The target was a peptidase C51 domain-containing protein from Hyphomicrobiales, possibly a single domain of the full protein. Its site was formed by loops and neighbouring stretches of helix and strand, and included several arginines.

Target sequence: MDQLAALNTPTSSTPSSNRIVGGRPAGCPSAFCGCGAALRVFGRIVPELNLAANWLRFPRTSPAPGMVAARRGHVFVLEQHVGGDVWMAYDANSGGHTTRIHARSLRGYTVVNPRGAEI

The starting design was an 88-residue minibinder: NPGYALTEENLRFVLSPENVQESIAILEREARSPAMSPQDRRTEREFAEVLKRARDSPGGAEYLRRFLEENDEHAQLFFAFLHELRNR

The predicted pose of the binder on its target:
């Protein structure tokens, strides 16, 4: 077996495993969780949403894929339910200037519908 | 759109005595909250200690700037406080 098979074995990890999928997107500020979430959700930068706290102006909703979990200090996009209040998240700026897909608890977060009218 | 930059003006505004005291108090309250995950409580507690060190040190604004450049969630907390303090 060659090295390519060994390099491909990370795909045999559980779906809930931590995976780095990128860094800071071009055009985002250094604190980029809000900017990265907007790129994921809307496909474009929305400058007012660079601030994670501004995501809280969207209507609250039940957790579901494509909804957003927000608090004063951080925001992430819900990708897939794992169990209980734990979701696989598209989590921009989740440490080391990286974007990760990894498990996160919703504890302390408000889940919002980013396609709803702001309140 | 609020500007989100680690300028000396922004750092000194958050570090002014009344502003930094309020920010530390919020962070310490949240760091004790069972409604937050242990990871997020740690982030809040660590930032409260960073703000105290910046408040109490010569060159604290530059110390805070360098810390925030390397610590992404703490930078979001800083910008949230900057926004809240300017709009109260």
């Amino acid at each position: 077996m060659d090295q390519l098979a060994a390099l491909n074995t990370p795909t045999s990890s559980t779906p809930s495993s931590n995976r780095i999928v990128g860094g800071r997107p071009a055009g985002c500020p250094s604190a980029f969780c809000g900017c990265g979430a907007a790129l994921r959700v809307f496909g474009r930068i929305v400058p007012e949403l660079n601030l994670a706290a501004n995501w809280l102006r969207f209507p609250r909703t039940s957790p579901a894929p494509g909804m957003v979990a927000a608090r004063r200090g951080h925001v992430f996009v819900l990708e897939q339910h794992v169990g209980g209040d734990v979701w696989m998240a598209y989590d921009a700026n989740s440490g080391g200037h990286t974007t990760r897909i990894h498990a996160r608890s919703l504890r302390g977060y408000t889940v919002v519908n980013p396609r709803g009218a702001e309140i | 759109n609020p500007g989100y930059a680690l300028t000396e003006e922004n750092l000194r505004f958050v570090l002014s005595p009344e502003n930094v005291q309020e920010s530390i108090a919020i962070l310490e309250r949240e760091a004790r909250s069972p409604a937050m995950s242990p990871q997020d409580r740690r982030t809040e507690r660590e930032f409260a200690e960073v703000l105290k060190r910046a408040r109490d040190s010569p060159g604290g604004a530059e110390y805070l700037r360098r810390f925030l450049e390397e610590n992404d969630e703490h930078a979001q907390l800083f910008f949230a406080f900057l926004h809240e303090l300017r709009n109260r």

All structures and changes in binding described here were predicted by computation, and none was observed experimentally.

The first design swapped the binder's Ser37 to Asp, in a loop where the serine grazed target Arg107. It outperformed the start in silico and became the running best. Asp37 only brushed target Ser105 and Arg107, and binder Pro34 lost its backbone hydrogen bond to Arg107. A loose attraction between the acid and the arginine may explain the gain.

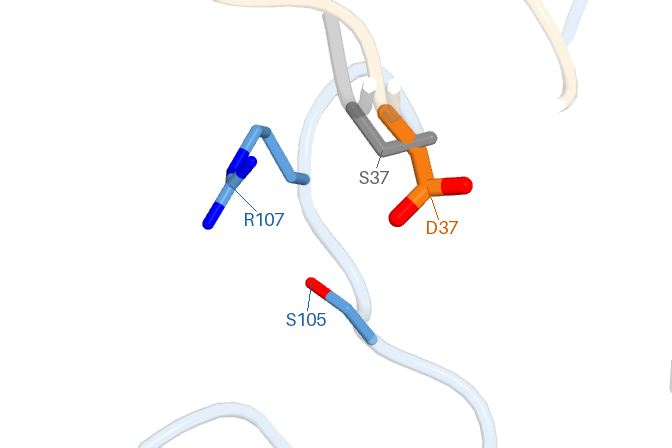
Ser37 to Asp beside target Ser105 and Arg107, with the old side chain gray, the new one orange and target residues blue. The close-ups each come from a single predicted structure, whose polar contacts are dashed; only those that persist from model to model count as bonds in the text.

In the same loop, binder Ala35, whose backbone hydrogen-bonded to that of target Gly108, was swapped to Asp. This design underperformed the running best in silico. The backbone bond survived and binder Pro34 regained its bond to target Arg107, so the contacts did not explain the loss.

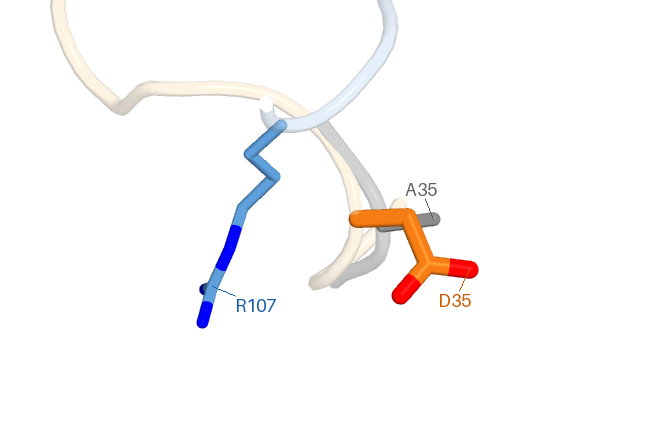
Ala35 to Asp, near target Arg107.

The next design paired Glu44 to Lys in helix 3 with Gln76 to Ser in helix 5. Glu44 had formed a salt bridge with target Arg71, and Gln76 had hydrogen-bonded to the backbone of target Ala31, Asn50 and Ala52. The pair underperformed by a wide margin in silico, and the binder could not be placed reliably. Lysine probably repelled the arginine and serine was probably too short for those bonds, but their effects could not be separated.

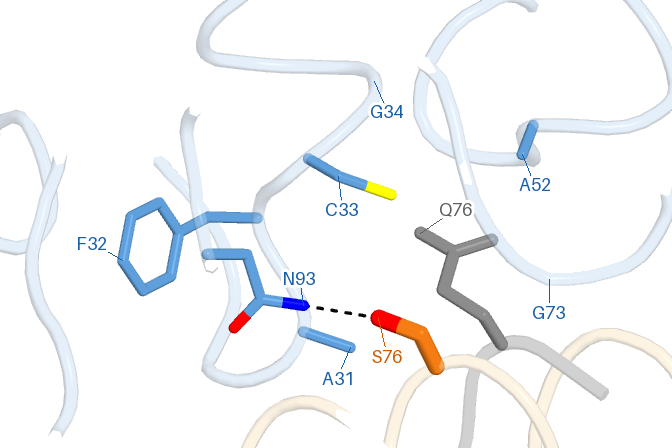
Gln76 to Ser, among target Ala31, Cys33, Ala52 and Gly73.

Asp40 to Trp replaced a helix 3 residue that made salt bridges with target Arg71 and Arg104 and a hydrogen bond to Tyr109. In silico, it underperformed. The binder adopted a different pose, with Trp40 against target Pro29, suggesting that a bulky neutral ring could not stand in for an acid between two arginines.

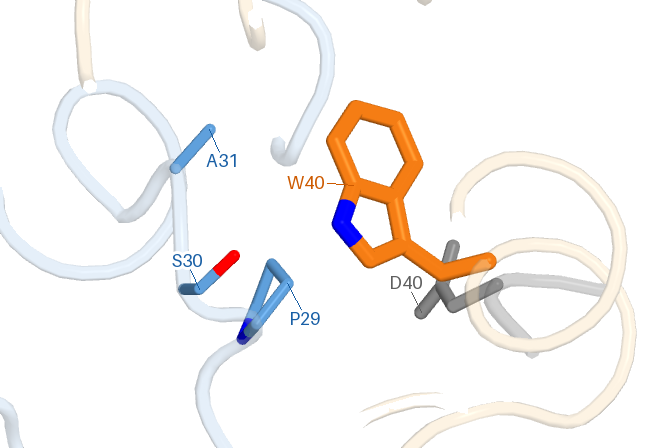
Asp40 to Trp near target Pro29, Ser30 and Ala31, with the old binder laid onto the new pose.

Phe79 to Met altered a helix 5 position in faint contact with target Leu51. The design roughly matched the running best in silico and was not kept. Met79 skimmed target Ala31 and Leu51, so either hydrophobic side chain seemed adequate there.

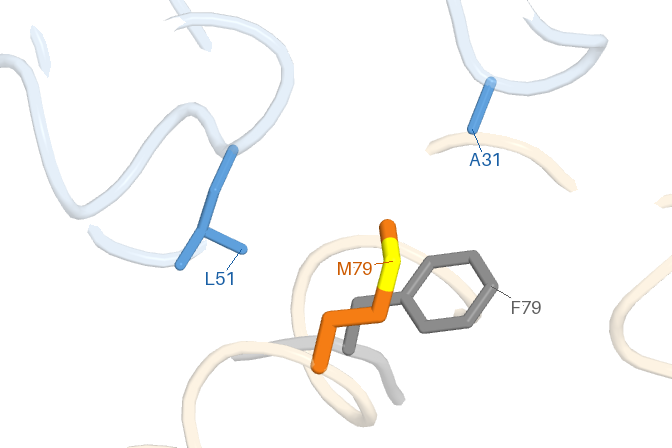
Phe79 to Met, beside target Ala31 and Leu51.

Glu44 to Asp was then combined with Glu73 to Ser. Glu44 had paired with target Arg71, while Glu73, in helix 5, lay at the fringe of target Gly73 and Asn93. This design outperformed in silico, and both swaps were carried forward. Asp44 retained the salt bridge and Ser73 grazed Gly73. Binder Glu30 also gained a salt bridge with target Arg71, and binder Asp40 settled against target Tyr109. The shorter acid may have let more acidic groups gather around Arg71, though neither swap was tested alone.

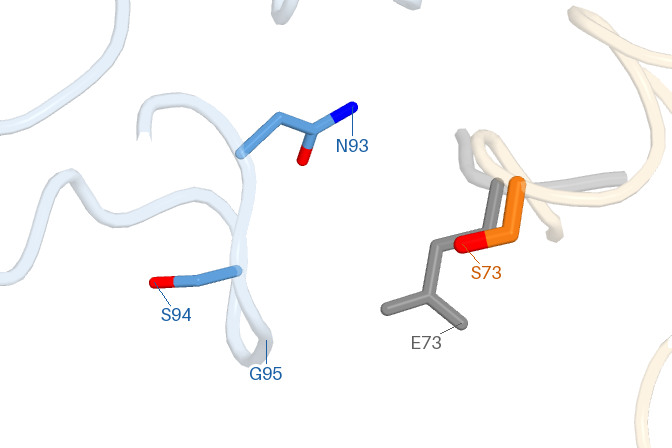
Glu73 to Ser, near target Asn93, Ser94 and Gly95.

Further along helix 5, His83, which rested on target Leu51, was swapped to Gln. The result outperformed in silico and became the running best. Gln83 hydrogen-bonded to target Asn54, and binder Asp72 gained a bond to target Asn93, although binder Gln76 lost its packing against target Ala31. Pairing two amides was plausibly worth more than the histidine's contact with leucine.

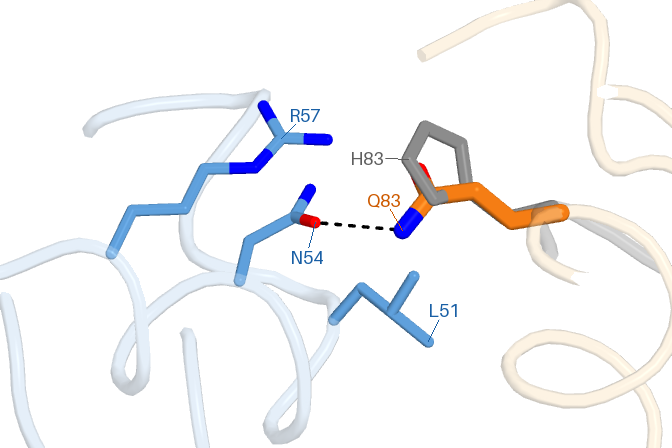
His83 to Gln, with target Leu51, Asn54 and Arg57.

Ile26 to Tyr in helix 2 came together with Ala80 to Asp in helix 5. Ile26 had scarcely reached target Arg72, whereas Ala80 sat against it. The design greatly underperformed in silico. Tyr26 lay against Arg72 and Asp80 hydrogen-bonded to the backbone of target Ala52, Ala53 and Gly73, but binder Glu30 lost its salt bridges to target Arg71 and Arg72. The new bonds apparently did not repay that loss and the likely cost of burying a charge.

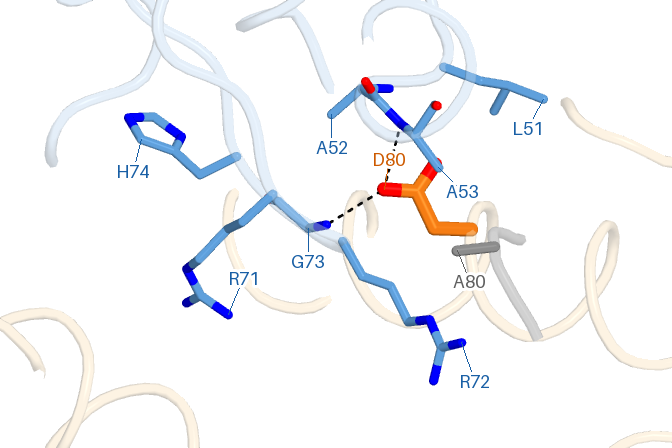
Ala80 to Asp, among target Ala52, Ala53, Arg72 and Gly73.

Another design joined Ala80 to Met with Glu84 to Tyr. Both helix 5 residues had engaged target Arg72, the alanine by packing and the glutamate through a salt bridge. In silico, this design underperformed severely. Met80 reached target Leu51, Ala53 and Arg72, while Tyr84 found no lasting partner. The binder shifted, losing the bond from its Ala35 to target Gly108. Crowding at position 80, the missing salt bridge, or both could have been responsible.

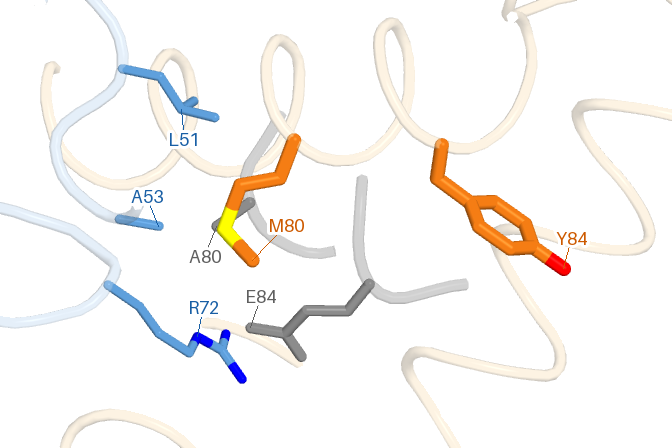
Ala80 to Met and Glu84 to Tyr, with target Leu51, Ala53 and Arg72.

Gln76 to Glu changed the binder amide that bonded to the backbone of target Ala31, Asn50 and Ala52. It underperformed heavily in silico. Glu76 bonded instead to target Asn93 and the backbone of Cys33. Glutamate has nearly the shape of glutamine but cannot donate hydrogen bonds to backbone carbonyls, which probably accounted for the loss.

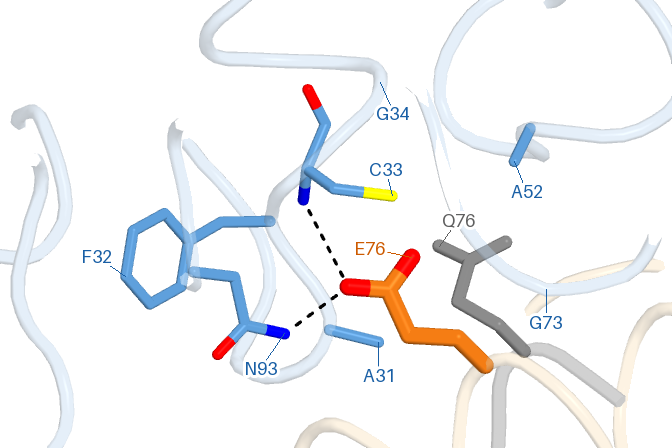
Gln76 to Glu, among target Ala31, Cys33, Gly73 and Asn93.

Binder Phe79, still in light contact with target Leu51, was next swapped to Glu. The design underperformed by a large margin in silico. Glu79 brushed target Ala31 and Leu51 much as methionine had, so the contacts offered little explanation. A charge may have been poorly tolerated beside these nonpolar residues.

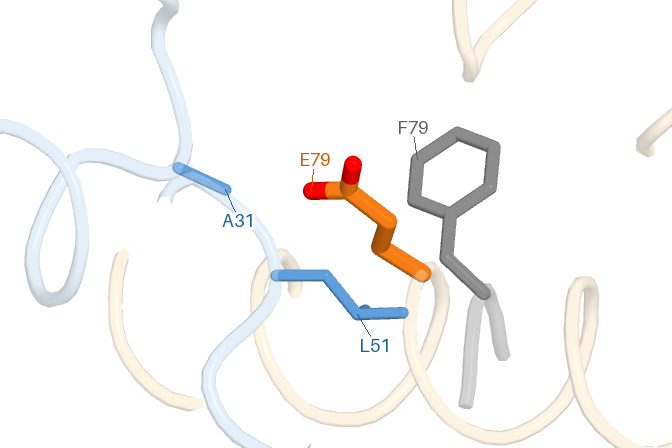
Phe79 to Glu, beside target Ala31 and Leu51.

Phe81 to Arg replaced a helix 5 ring that lay against target Arg72. This swap underperformed in silico. Arg81 kept only a marginal contact with Arg72, as might be expected when an aromatic surface gives way to a like charge.

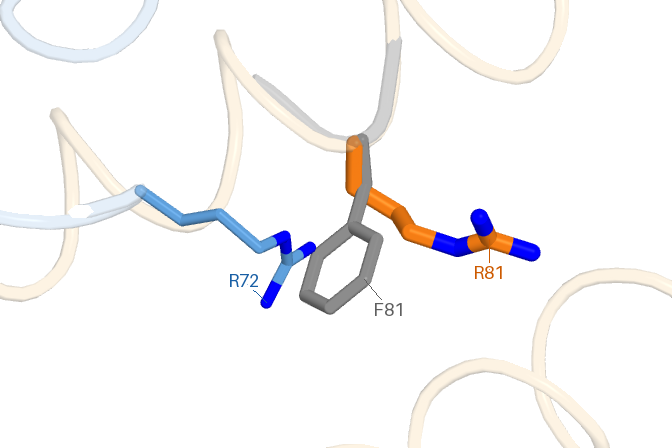
Phe81 to Arg, next to target Arg72.

Asp37 to Ser and Gln83 to His together restored two of the binder's starting residues. Asp37 had grazed target Ser105 and Arg107, and Gln83 had bonded to target Asn54. The combination strongly underperformed in silico. Ser37 just reached Arg107, and His83 returned to target Leu51 without the hydrogen bond, consistent with the earlier separate gains at these positions.

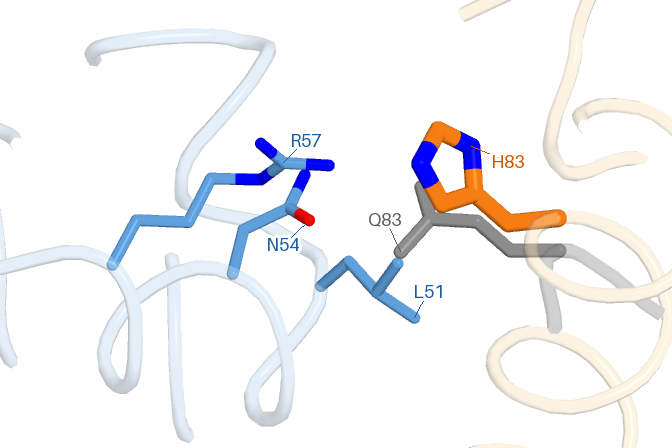
Gln83 to His, with target Leu51, Asn54 and Arg57.

Ile26 to Tyr was then made alone, at the binder position that only skirted target Arg72. It underperformed in silico, though less than when paired with Ala80 to Asp. Tyr26 packed against Arg72 and hydrogen-bonded to it, but binder Glu30 lost both salt bridges and binder Phe81 lost its contact with that arginine. The tyrosine seemed to displace better partners.

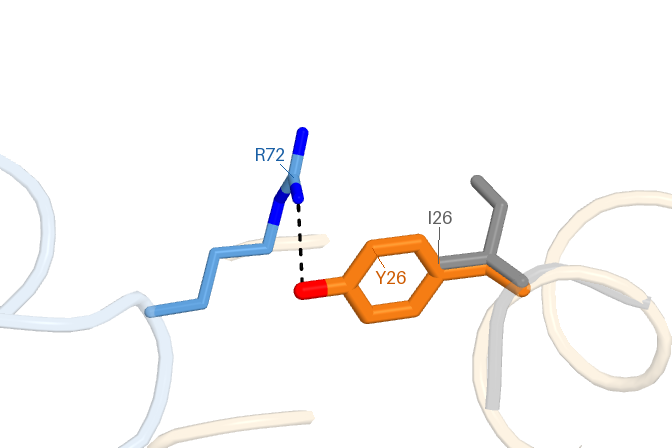
Ile26 to Tyr, next to target Arg72.

Ala80 to Leu enlarged the binder side chain that sat against target Arg72. In silico, the design underperformed sharply. Leu80 added contacts with target Leu51 and Ala53, but hydrogen bonds rearranged elsewhere, with binder Ala35 releasing target Gly108 and binder Asp72 releasing target His97. As with aspartate and methionine, the extra bulk probably kept helix 5 from seating as before.

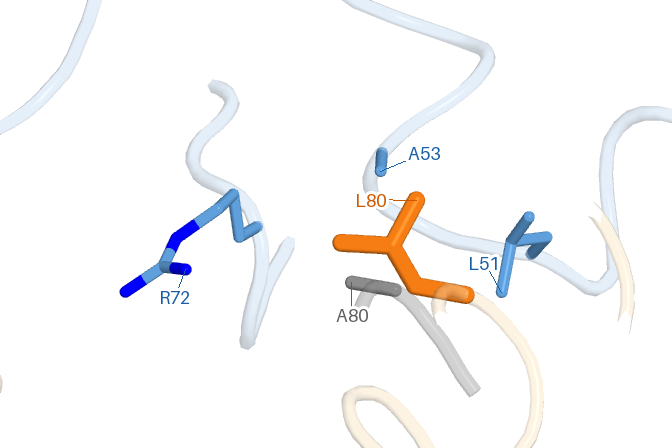
Ala80 to Leu, among target Leu51, Ala53 and Arg72.

Asp44 to Gln put a neutral amide where the binder had a salt bridge with target Arg71. It underperformed in silico. Gln44 still hydrogen-bonded to Arg71, but binder Glu30 lost its bridge to that arginine and binder Asp40 no longer packed against target Tyr109. The negative charge thus appeared to matter beyond hydrogen bonding alone.

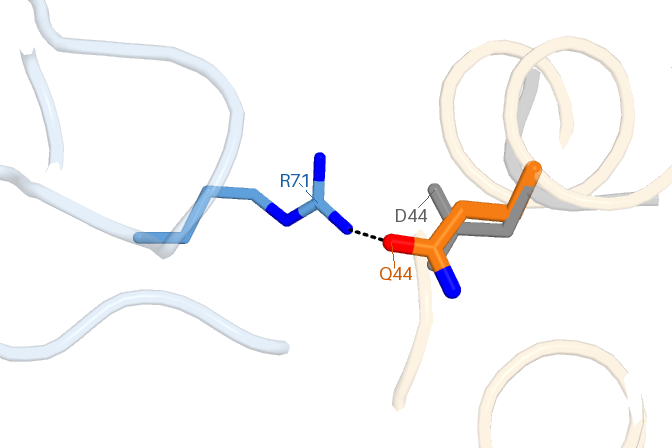
Asp44 to Gln, next to target Arg71.

Asp37 to Glu was paired with Gln83 to Tyr, replacing the binder's light contact with target Ser105 and Arg107 and its partner for target Asn54. The design greatly underperformed in silico. Glu37 made a hydrogen bond to Ser105 and a salt bridge with Arg107, while Tyr83 lay on target Leu51 and bonded to Arg57. These additions did not explain the result. Losing the bonds to target Asn54 and, from binder Asp72, to target Asn93 may have outweighed them, but neither swap could be singled out.

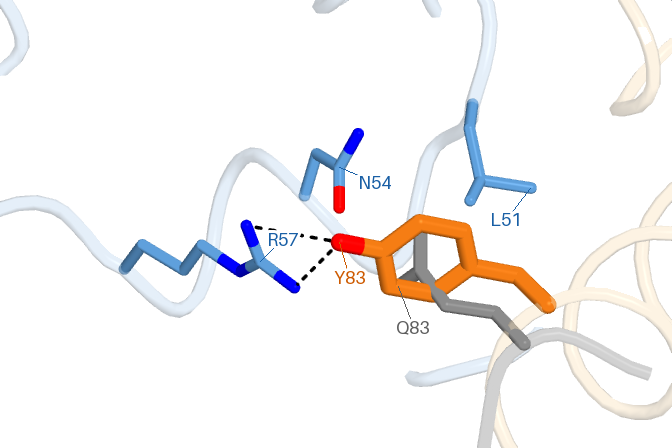
Gln83 to Tyr, with target Leu51, Asn54 and Arg57.

Gln76 to Gly removed the binder side chain that bonded to the target backbone and nestled against target Cys33, Leu51 and Gly73. It underperformed by a wide margin in silico. Gly76 hardly reached target Ala31 and Gly73, and binder Asp72 rearranged its contacts. The missing amide was the likely cause, perhaps compounded by glycine's tendency to destabilize helices.

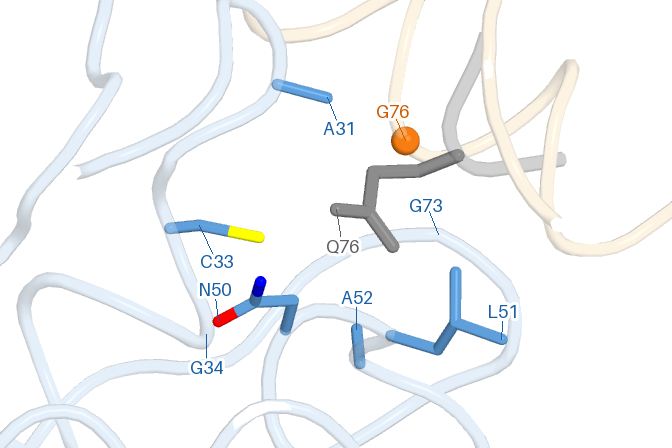
Gln76 to Gly, among target Ala31, Asn50, Ala52 and Gly73.

The overall best design carried Ser37 to Asp, Glu44 to Asp, Glu73 to Ser and His83 to Gln. It far outperformed the start in silico, and its interface was predicted with confidence.

Final sequence: NPGYALTEENLRFVLSPENVQESIAILEREARSPAMDPQDRRTDREFAEVLKRARDSPGGAEYLRRFLEENDSHAQLFFAFLQELRNR

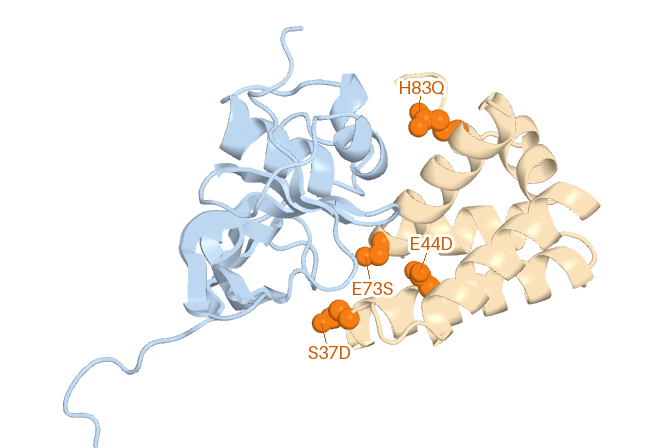
The final complex, with the target pale blue, the binder pale orange and side chains that differ from the start as orange spheres.

Overall, the predictions favored a binder that met the target's arginines with acids: Glu30 at target Arg71 and Arg72, Asp40 at target Arg104 and Tyr109, Asp44 at target Arg71, Glu84 at target Arg72 and, more loosely, Asp37 near target Arg107. Along binder helix 5, they favored neutral amides, with Gln76 bonding to the target backbone and Gln83 to target Asn54, and a small Ala80 that joined Leu77 and the aromatic Phe81 around target Arg72. Binder position 79 accepted either hydrophobic residue tried. Hydrogen bonds from binder Asp72 to target Asn93 and His97, and from the backbone of binder Ala35 to target Gly108, completed the modelled interface.

On the binder, the predictions disfavored acids at positions 35, 76 and 79, removal of the side chain at 76, loss of the acid at 40 or 44, arginine at 81, tyrosine at 26 and added bulk at 80. Larger side chains that gained contacts while disturbing existing salt bridges and hydrogen bonds were repeatedly predicted to bind less well.